What a nanobody needs to grip a NusG domain-containing protein

The target is a NusG domain-containing protein from Myxococcia, and the sequence shown may be only one domain of it. The binder is a nanobody.

Target sequence: MRFLFWLTFVVGTVSFGYYKYTSYQKYQRELERPYWGSYIYKDVLKIENLRKTKKIHMTLMPGMRAHIKIETIAMGIRGVEESKQDWSVDKGQLTIFSPFAGWLKCHKTKKGLRCKRSVDIFVFRKINKKAKLELLDDD

Starting nanobody: QVQLQESGGGLVQAGGSLRLSCVASGRTLSGHLMVWFRQAPGKERKFVAAIYKGSESYAESVKGRFTISRDNAKNTVHLQMNSLKPEDTAVYYCHSENLISFEEYWGKGTQVTVSS

Numbering runs sequentially along each chain as shown, not by an antibody scheme.

The site on the target is mostly strands, with short loops beside them. It mixes greasy residues (Ile47, Leu50, Ile56, Ile70, Met75, Ile77, Pro99, Phe100) with charged ones: Lys52 and Lys54 are positive, Glu48, Glu81 and Glu82 negative. In the starting model, the binder's Leu33, Tyr52 and Ser57 gather around the target's Ile77, its Leu99 rests on Thr72 and Gly79, its Lys53 pairs with Glu81, and its Glu97 pairs with Lys52.

Every structure and every verdict below is computed; nothing here has been measured in a laboratory. Each variant is compared with the reference, meaning the best design so far, which at first is the starting nanobody.

1. Q: Would the Leu99Met variant be a stronger or a weaker candidate for binding the target?
A: Neither; the prediction calls it equivalent, so the reference stays. Leu99 sits in CDR3, against the target's Thr72 and Gly79. Met99 touches the same two residues. Both side chains are greasy and similar in size, which probably explains the tie.

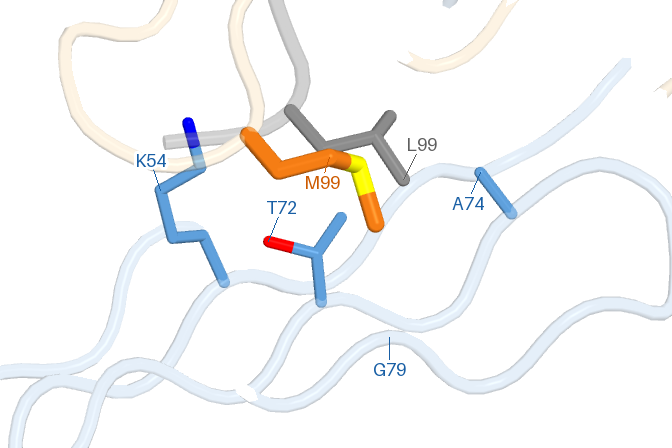
Close-up of Leu99Met, with the old side chain in gray, the new one in orange and the target's Lys54, Thr72, Ala74 and Gly79 in blue. Throughout, dashed lines are the polar contacts of just the one model drawn; the discussion ignores those that don't recur across predictions.

2. Q: Would it be possible for you to tell me how binding shifts, if at all, with the Leu99Ser variant of this binder?
A: It shifts downward in the prediction, and the swap is dropped. Leu99 covers the target's Thr72 and Gly79. With Ser99 the model is too unsure of the arrangement for new contacts to be read. A likely reason is that serine is small and polar, and gives up the greasy surface that leucine and methionine both offer.

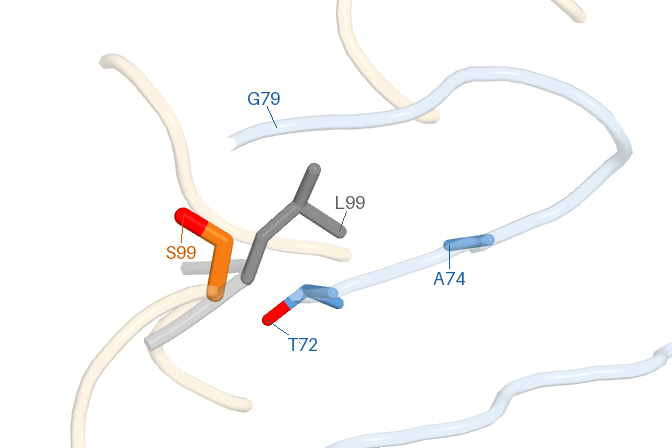
Close-up of Leu99Ser beside the target's Thr72, Ala74 and Gly79.

3. Q: We would like to know, if possible, whether the Leu33Phe variant should be considered a downgrade from the running best.
A: No, essentially a lateral move by the prediction, and the reference is kept. Leu33, in CDR1, touches the target's Ile77. Phe33 reaches Ala74 and Met75 as well, but the binder's Tyr52 loses its own contact with Ile77. The larger ring's gains may simply be offset by that loss.

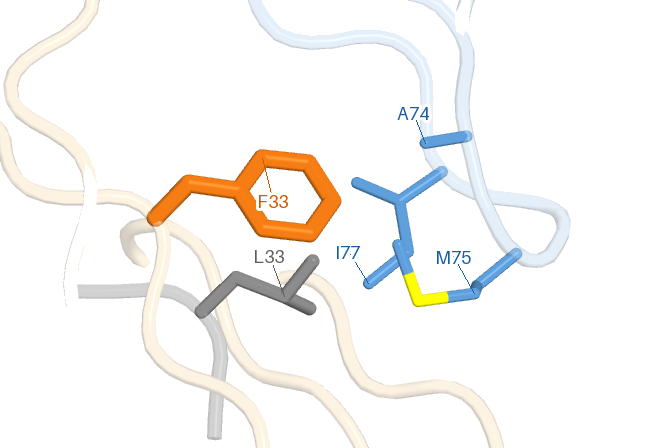
Close-up of Leu33Phe beside the target's Ala74, Met75 and Ile77.

4. Q: Evaluate the effect of Ile100Leu on the affinity of the binder for the target.
A: Predicted affinity increases, and by a large step, so Leu100 is carried forward into the new reference. Ile100, in CDR3, touches only Glu81 of the target. Leu100 touches Glu81, Ser83 and Pro99. The two side chains are equally greasy and differ only in shape, so the wider contact is the likeliest source of the gain.

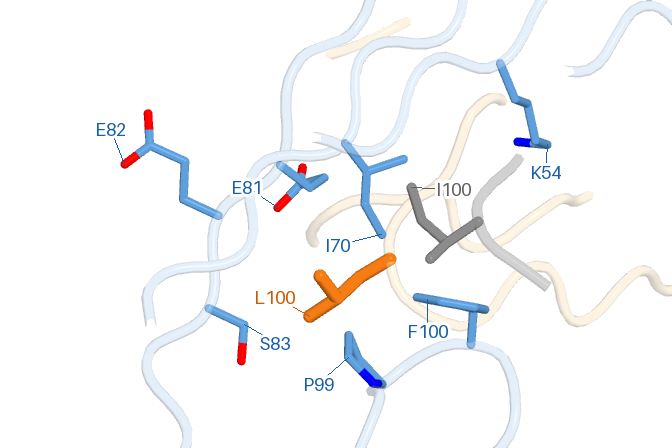
Close-up of Ile100Leu among the target's Lys54, Ile70, Glu81, Glu82, Ser83, Pro99 and Phe100.

5. Q: Would the Ser101Phe variant be a stronger or a weaker candidate for binding the target?
A: Weaker, it seems, and far weaker in the prediction; the swap is not kept. Ser101 is the CDR3 neighbor of Leu100 and makes only slight contact with the target's Pro99 and Phe100. Phe101 lies firmly on both and on Ala101. Meanwhile Leu100 loses Ser83, and the binder's Phe102 trades Ile70 for Phe122. The bulky ring probably costs its neighbors more than it earns.

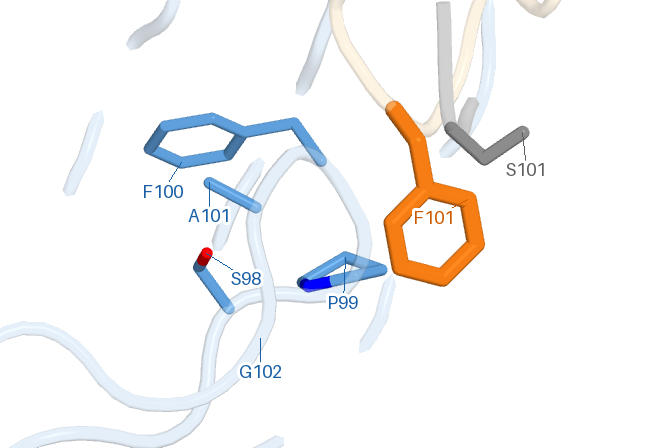
Close-up of Ser101Phe beside the target's Ser98, Pro99, Phe100, Ala101 and Gly102.

6. Q: Would it be possible for you to tell me how binding shifts, if at all, with the Ser57Phe variant of this binder?
A: It shifts sharply downward in the prediction, and the reference stands. Ser57, in CDR2, hydrogen-bonds through its side chain to the backbone of the target's Met75 and touches Gly76 and Ile77. The model offers no trustworthy placement for Phe57. Phenylalanine cannot make that side-chain hydrogen bond and is much larger, so either change could be to blame.

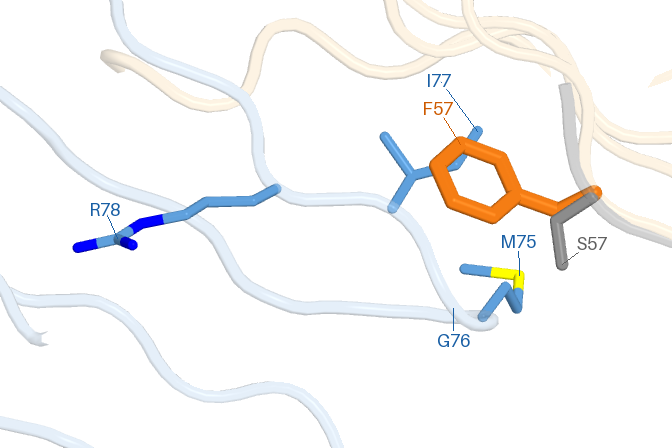
Close-up of Ser57Phe, with the variant laid onto the earlier design's pose, near the target's Met75, Gly76, Ile77 and Arg78.

7. Q: We would like to know, if possible, whether the Leu100Ala variant should be considered a downgrade from the running best.
A: Yes, a downgrade in the prediction, so Leu100 remains. Leucine here reaches the target's Glu81, Ser83 and Pro99, whereas Ala100 keeps only Glu81. Alanine is greasy but short, and the lost reach is the probable cause.

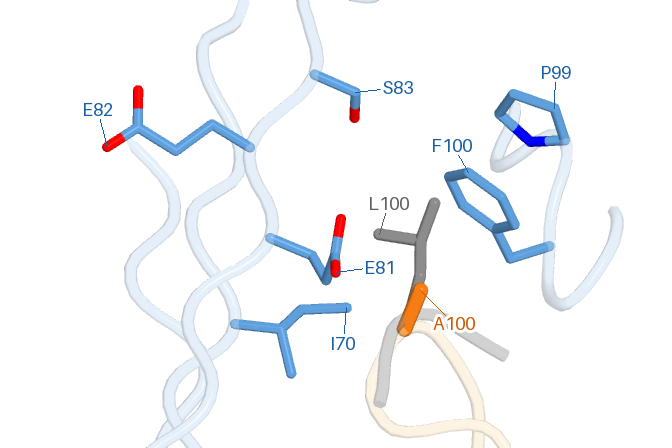
Close-up of Leu100Ala among the target's Ile70, Glu81, Glu82, Ser83, Pro99 and Phe100.

8. Q: Evaluate the effect of Gly31Arg on the affinity of the binder for the target.
A: Predicted affinity increases, and Arg31 joins the reference. Gly31, in CDR1, has no side chain and makes only slight contact with the target's Glu81. Arg31 lies against Glu81 and forms a salt bridge with it. Pairing a positive side chain with this negative residue is the likely benefit, although small rearrangements elsewhere, including Leu100 losing Ser83, come with it.

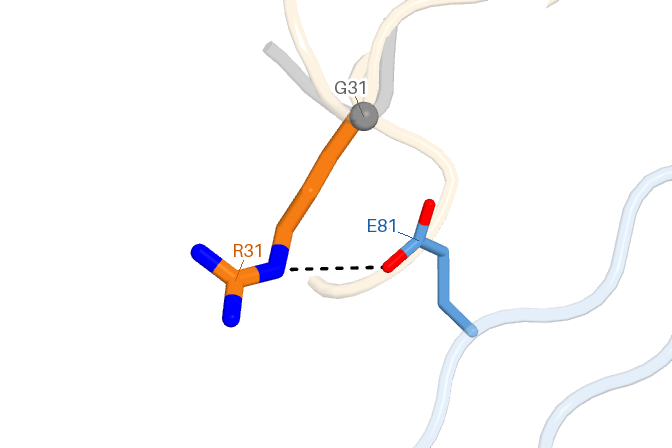
Close-up of Gly31Arg beside the target's Glu81.

9. Q: Would the Ser57Thr variant be a stronger or a weaker candidate for binding the target?
A: Weaker, it seems, and by a wide predicted margin; Ser57 stays. Thr57 keeps the side-chain hydrogen bond to the backbone of the target's Met75 and the contact with Ile77, but loses Gly76. Elsewhere, Arg31 no longer lies against Glu81 and Leu33 leaves Ile77. Since the hydrogen bond survives, the extra bulk is the likelier problem, even though it is small.

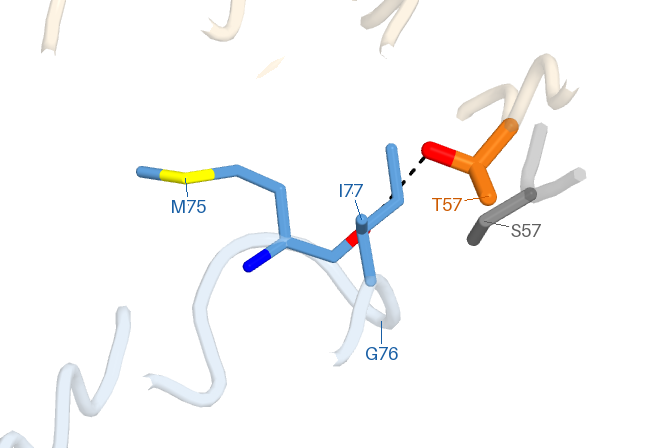
Close-up of Ser57Thr beside the target's Met75, Gly76 and Ile77.

10. Q: Would it be possible for you to tell me how binding shifts, if at all, with the Tyr52Leu variant of this binder?
A: It shifts downward by a large predicted amount, and the swap is rejected. Tyr52, in CDR2, touches the target's Ile77 and Gly79 and hydrogen-bonds to Glu81 and to the backbone of Val80. Leu52 keeps only Ile77. The salt bridges from the binder's Arg31 and Lys53 to Glu81 vanish too. Leucine has no polar group to replace tyrosine's hydroxyl, which probably accounts for part of the loss.

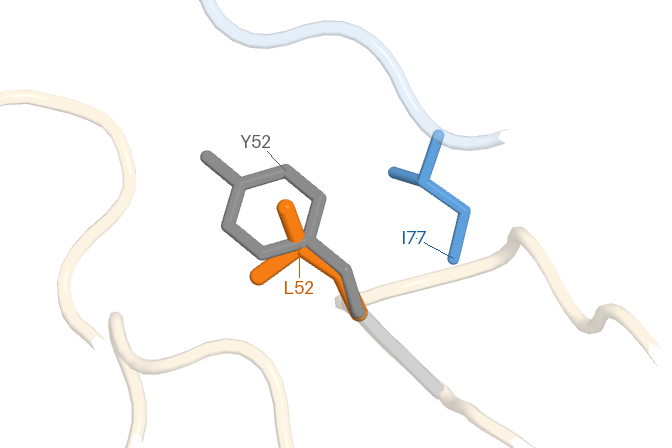
Close-up of Tyr52Leu, with the old binder laid onto the new pose, beside the target's Ile77.

11. Q: We would like to know, if possible, whether the Leu99Met variant, now tried with Arg31 and Leu100 in place, should be considered a downgrade from the running best.
A: Yes, a severe downgrade in the prediction, so Leu99 is retained. Met99 still touches the target's Thr72, but swaps Gly79 for Ile77 and Arg78, and its backbone gains hydrogen bonds to Lys54 and Thr72. At the same time Arg31 comes off Glu81, Leu33 leaves Ile77, and Tyr52 loses its bond to the backbone of Val80. The same swap was level in the starting design, so its cost seems to depend on the surrounding residues.

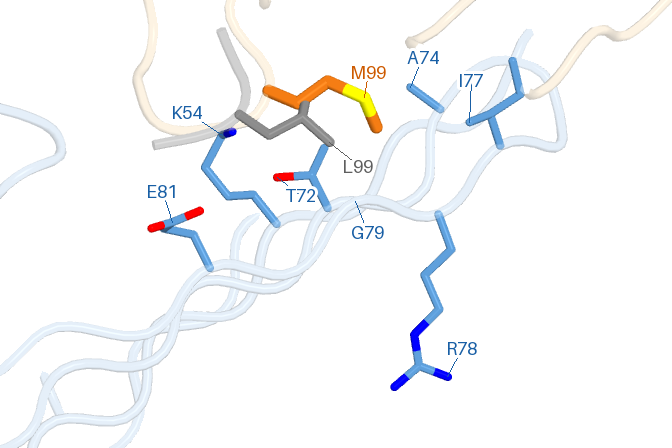
Close-up of Leu99Met in the updated reference, among the target's Lys54, Thr72, Ala74, Ile77, Arg78, Gly79 and Glu81.

12. Q: Evaluate the effect of Leu100Ala, retested alongside Arg31, on the affinity of the binder for the target.
A: Predicted affinity decreases, this time by a large amount, and Leu100 stays. Leu100 touches the target's Glu81 and Pro99; Ala100 holds only Glu81, and the binder's Phe102 loses Ile70. As before, alanine is probably too short to cover this patch. The contacts do not show clearly why the penalty is larger here.

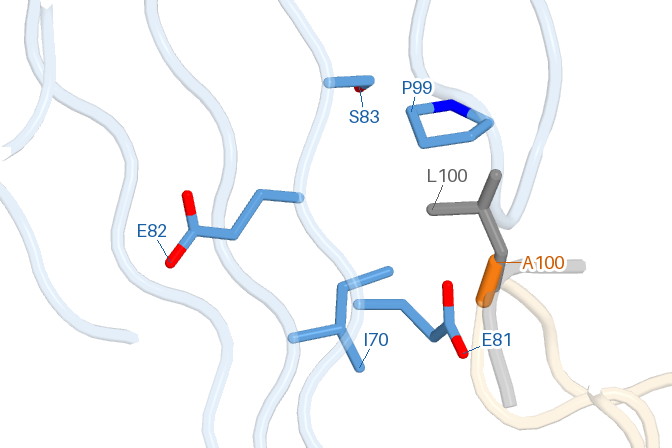
Close-up of Leu100Ala in the updated reference, among the target's Ile70, Glu81, Glu82, Ser83 and Pro99.

13. Q: Would the Ser101Thr variant be a stronger or a weaker candidate for binding the target?
A: Stronger, it seems from the prediction, and Thr101 becomes part of the reference. Ser101 only grazes the target's Pro99 and Phe100, while Thr101 settles properly against Pro99. Threonine adds one methyl group, a modest greasy surface suited to a proline, and no other contact changes are seen.

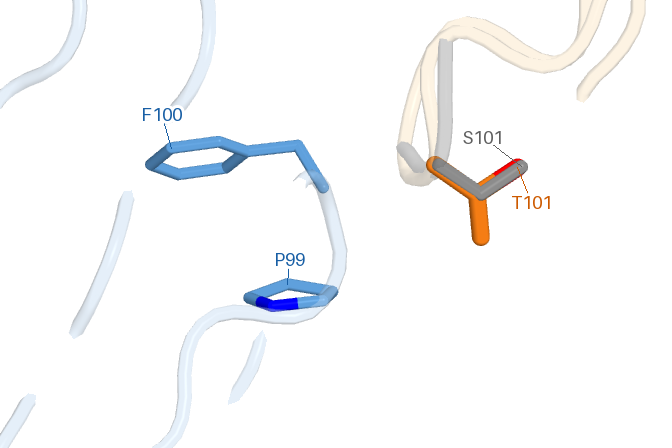
Close-up of Ser101Thr beside the target's Pro99 and Phe100.

14. Q: Would it be possible for you to tell me how binding shifts, if at all, with the Leu100Tyr variant of this binder?
A: It doesn't shift appreciably in the prediction, so the reference keeps Leu100. Tyr100 holds the target's Glu81 and Pro99, as leucine does, and adds Ser83. That extra contact brings no visible gain, and the contacts alone do not say why.

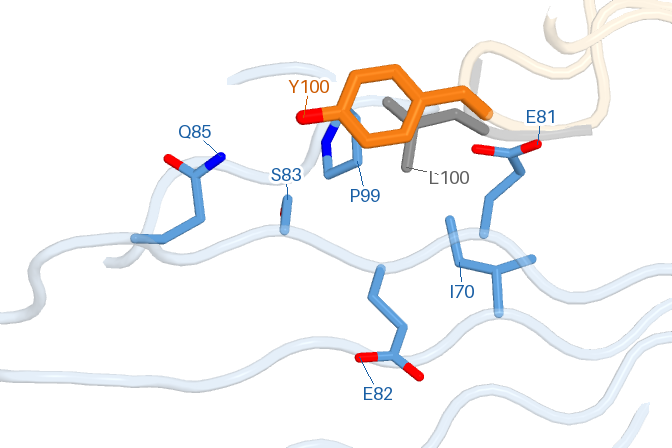
Close-up of Leu100Tyr among the target's Ile70, Glu81, Glu82, Ser83, Gln85 and Pro99.

15. Q: We would like to know, if possible, whether the Leu100Phe variant should be considered a downgrade from the running best.
A: Yes, and a large one by the prediction; Leu100 holds its place. Phe100 keeps Glu81 but leaves Pro99 for the target's Ile70, Gly79 and Val80. Arg31 and Leu33 lose contacts, and the binder's Glu44 gives up its hydrogen bond to Asn49 and ends up near Glu48, which is also negative. Size alone cannot be the reason, because the larger tyrosine is tolerated; the loss more likely reflects the changed contacts.

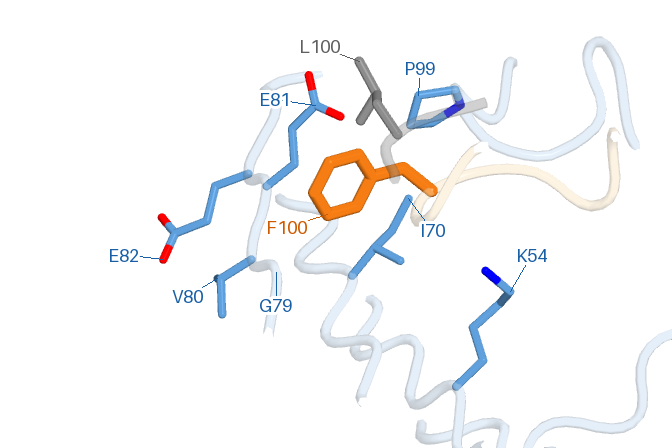
Close-up of Leu100Phe among the target's Lys54, Ile70, Gly79, Val80, Glu81, Glu82 and Pro99.

16. Q: Evaluate the effect of Phe102Ile on the affinity of the binder for the target.
A: Predicted affinity decreases, and Phe102 is kept. This CDR3 residue lies across the target's Lys54, Ile56, Ile70 and Phe100. Ile102 retains Lys54 and Phe100 but loses both isoleucines. It is still greasy, so its smaller surface is the likely shortfall.

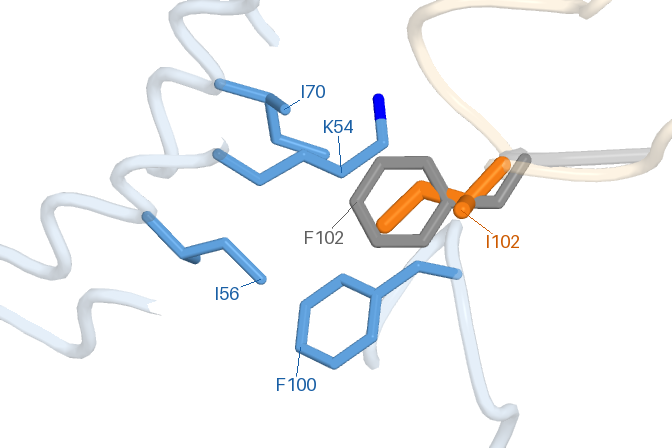
Close-up of Phe102Ile beside the target's Lys54, Ile56, Ile70 and Phe100.

17. Q: Would the Glu97Tyr variant be a stronger or a weaker candidate for binding the target?
A: Weaker, it seems, with a large predicted loss, and the swap is set aside. Glu97, in CDR3, forms salt bridges with the target's Lys52 and Lys54. Tyr97 merely rests on Lys52. Replacing a negative side chain with a neutral one gives up both charge pairs, which is the probable cause, though the binder's Phe37 and His95 also lose contacts.

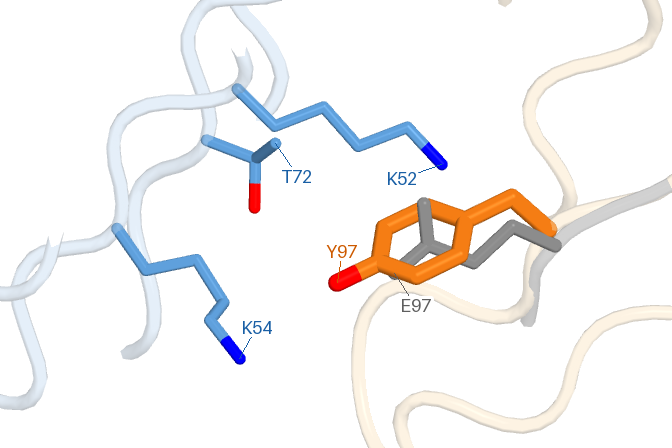
Close-up of Glu97Tyr beside the target's Lys52, Lys54 and Thr72.

The best design overall is Gly31Arg/Ile100Leu/Ser101Thr, predicted to be far better than the starting nanobody.

Best design: QVQLQESGGGLVQAGGSLRLSCVASGRTLSRHLMVWFRQAPGKERKFVAAIYKGSESYAESVKGRFTISRDNAKNTVHLQMNSLKPEDTAVYYCHSENLLTFEEYWGKGTQVTVSS

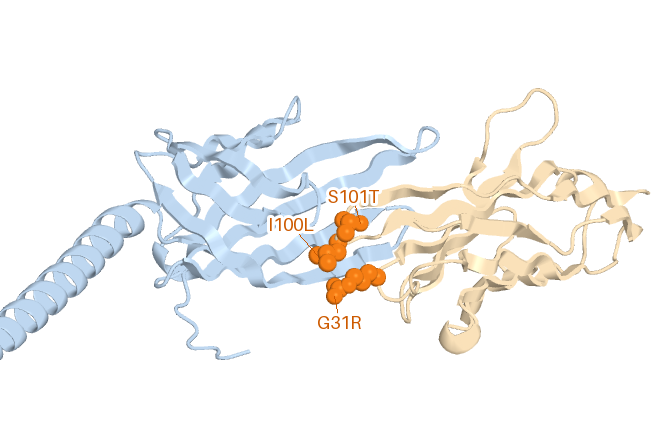
The whole complex, with the target in pale blue, the binder in pale orange and the side chains that differ from the start as orange spheres.

What this target wants from a binder, as far as the predictions go, is charge matched at both ends of the site and well-fitted greasy contact between them. Glu81 favors positive partners: Arg31 helps, Lys53 pairs there too, and Tyr52 adds hydrogen bonds that leucine cannot. Lys52 and Lys54 favor a negative residue at position 97, where tyrosine does poorly.

In CDR3, position 99 favors leucine. Serine is worse, and methionine is level in one setting but far worse in another. Position 100 favors leucine, with tyrosine about equal; alanine, isoleucine and phenylalanine all fall behind. Position 101 favors threonine's modest bulk over serine, and strongly over phenylalanine. Position 102 favors phenylalanine's broad surface over isoleucine.

Position 57 favors a small serine that can hydrogen-bond to the backbone at Met75, as even threonine is costly. Position 33 accepts leucine or phenylalanine.

The predictions advise against adding bulk at position 57, trimming the greasy side chains at 99, 100 and 102, or removing the charge at 97. They also suggest retesting a swap when its surroundings change, and not judging it by the number of contacts alone.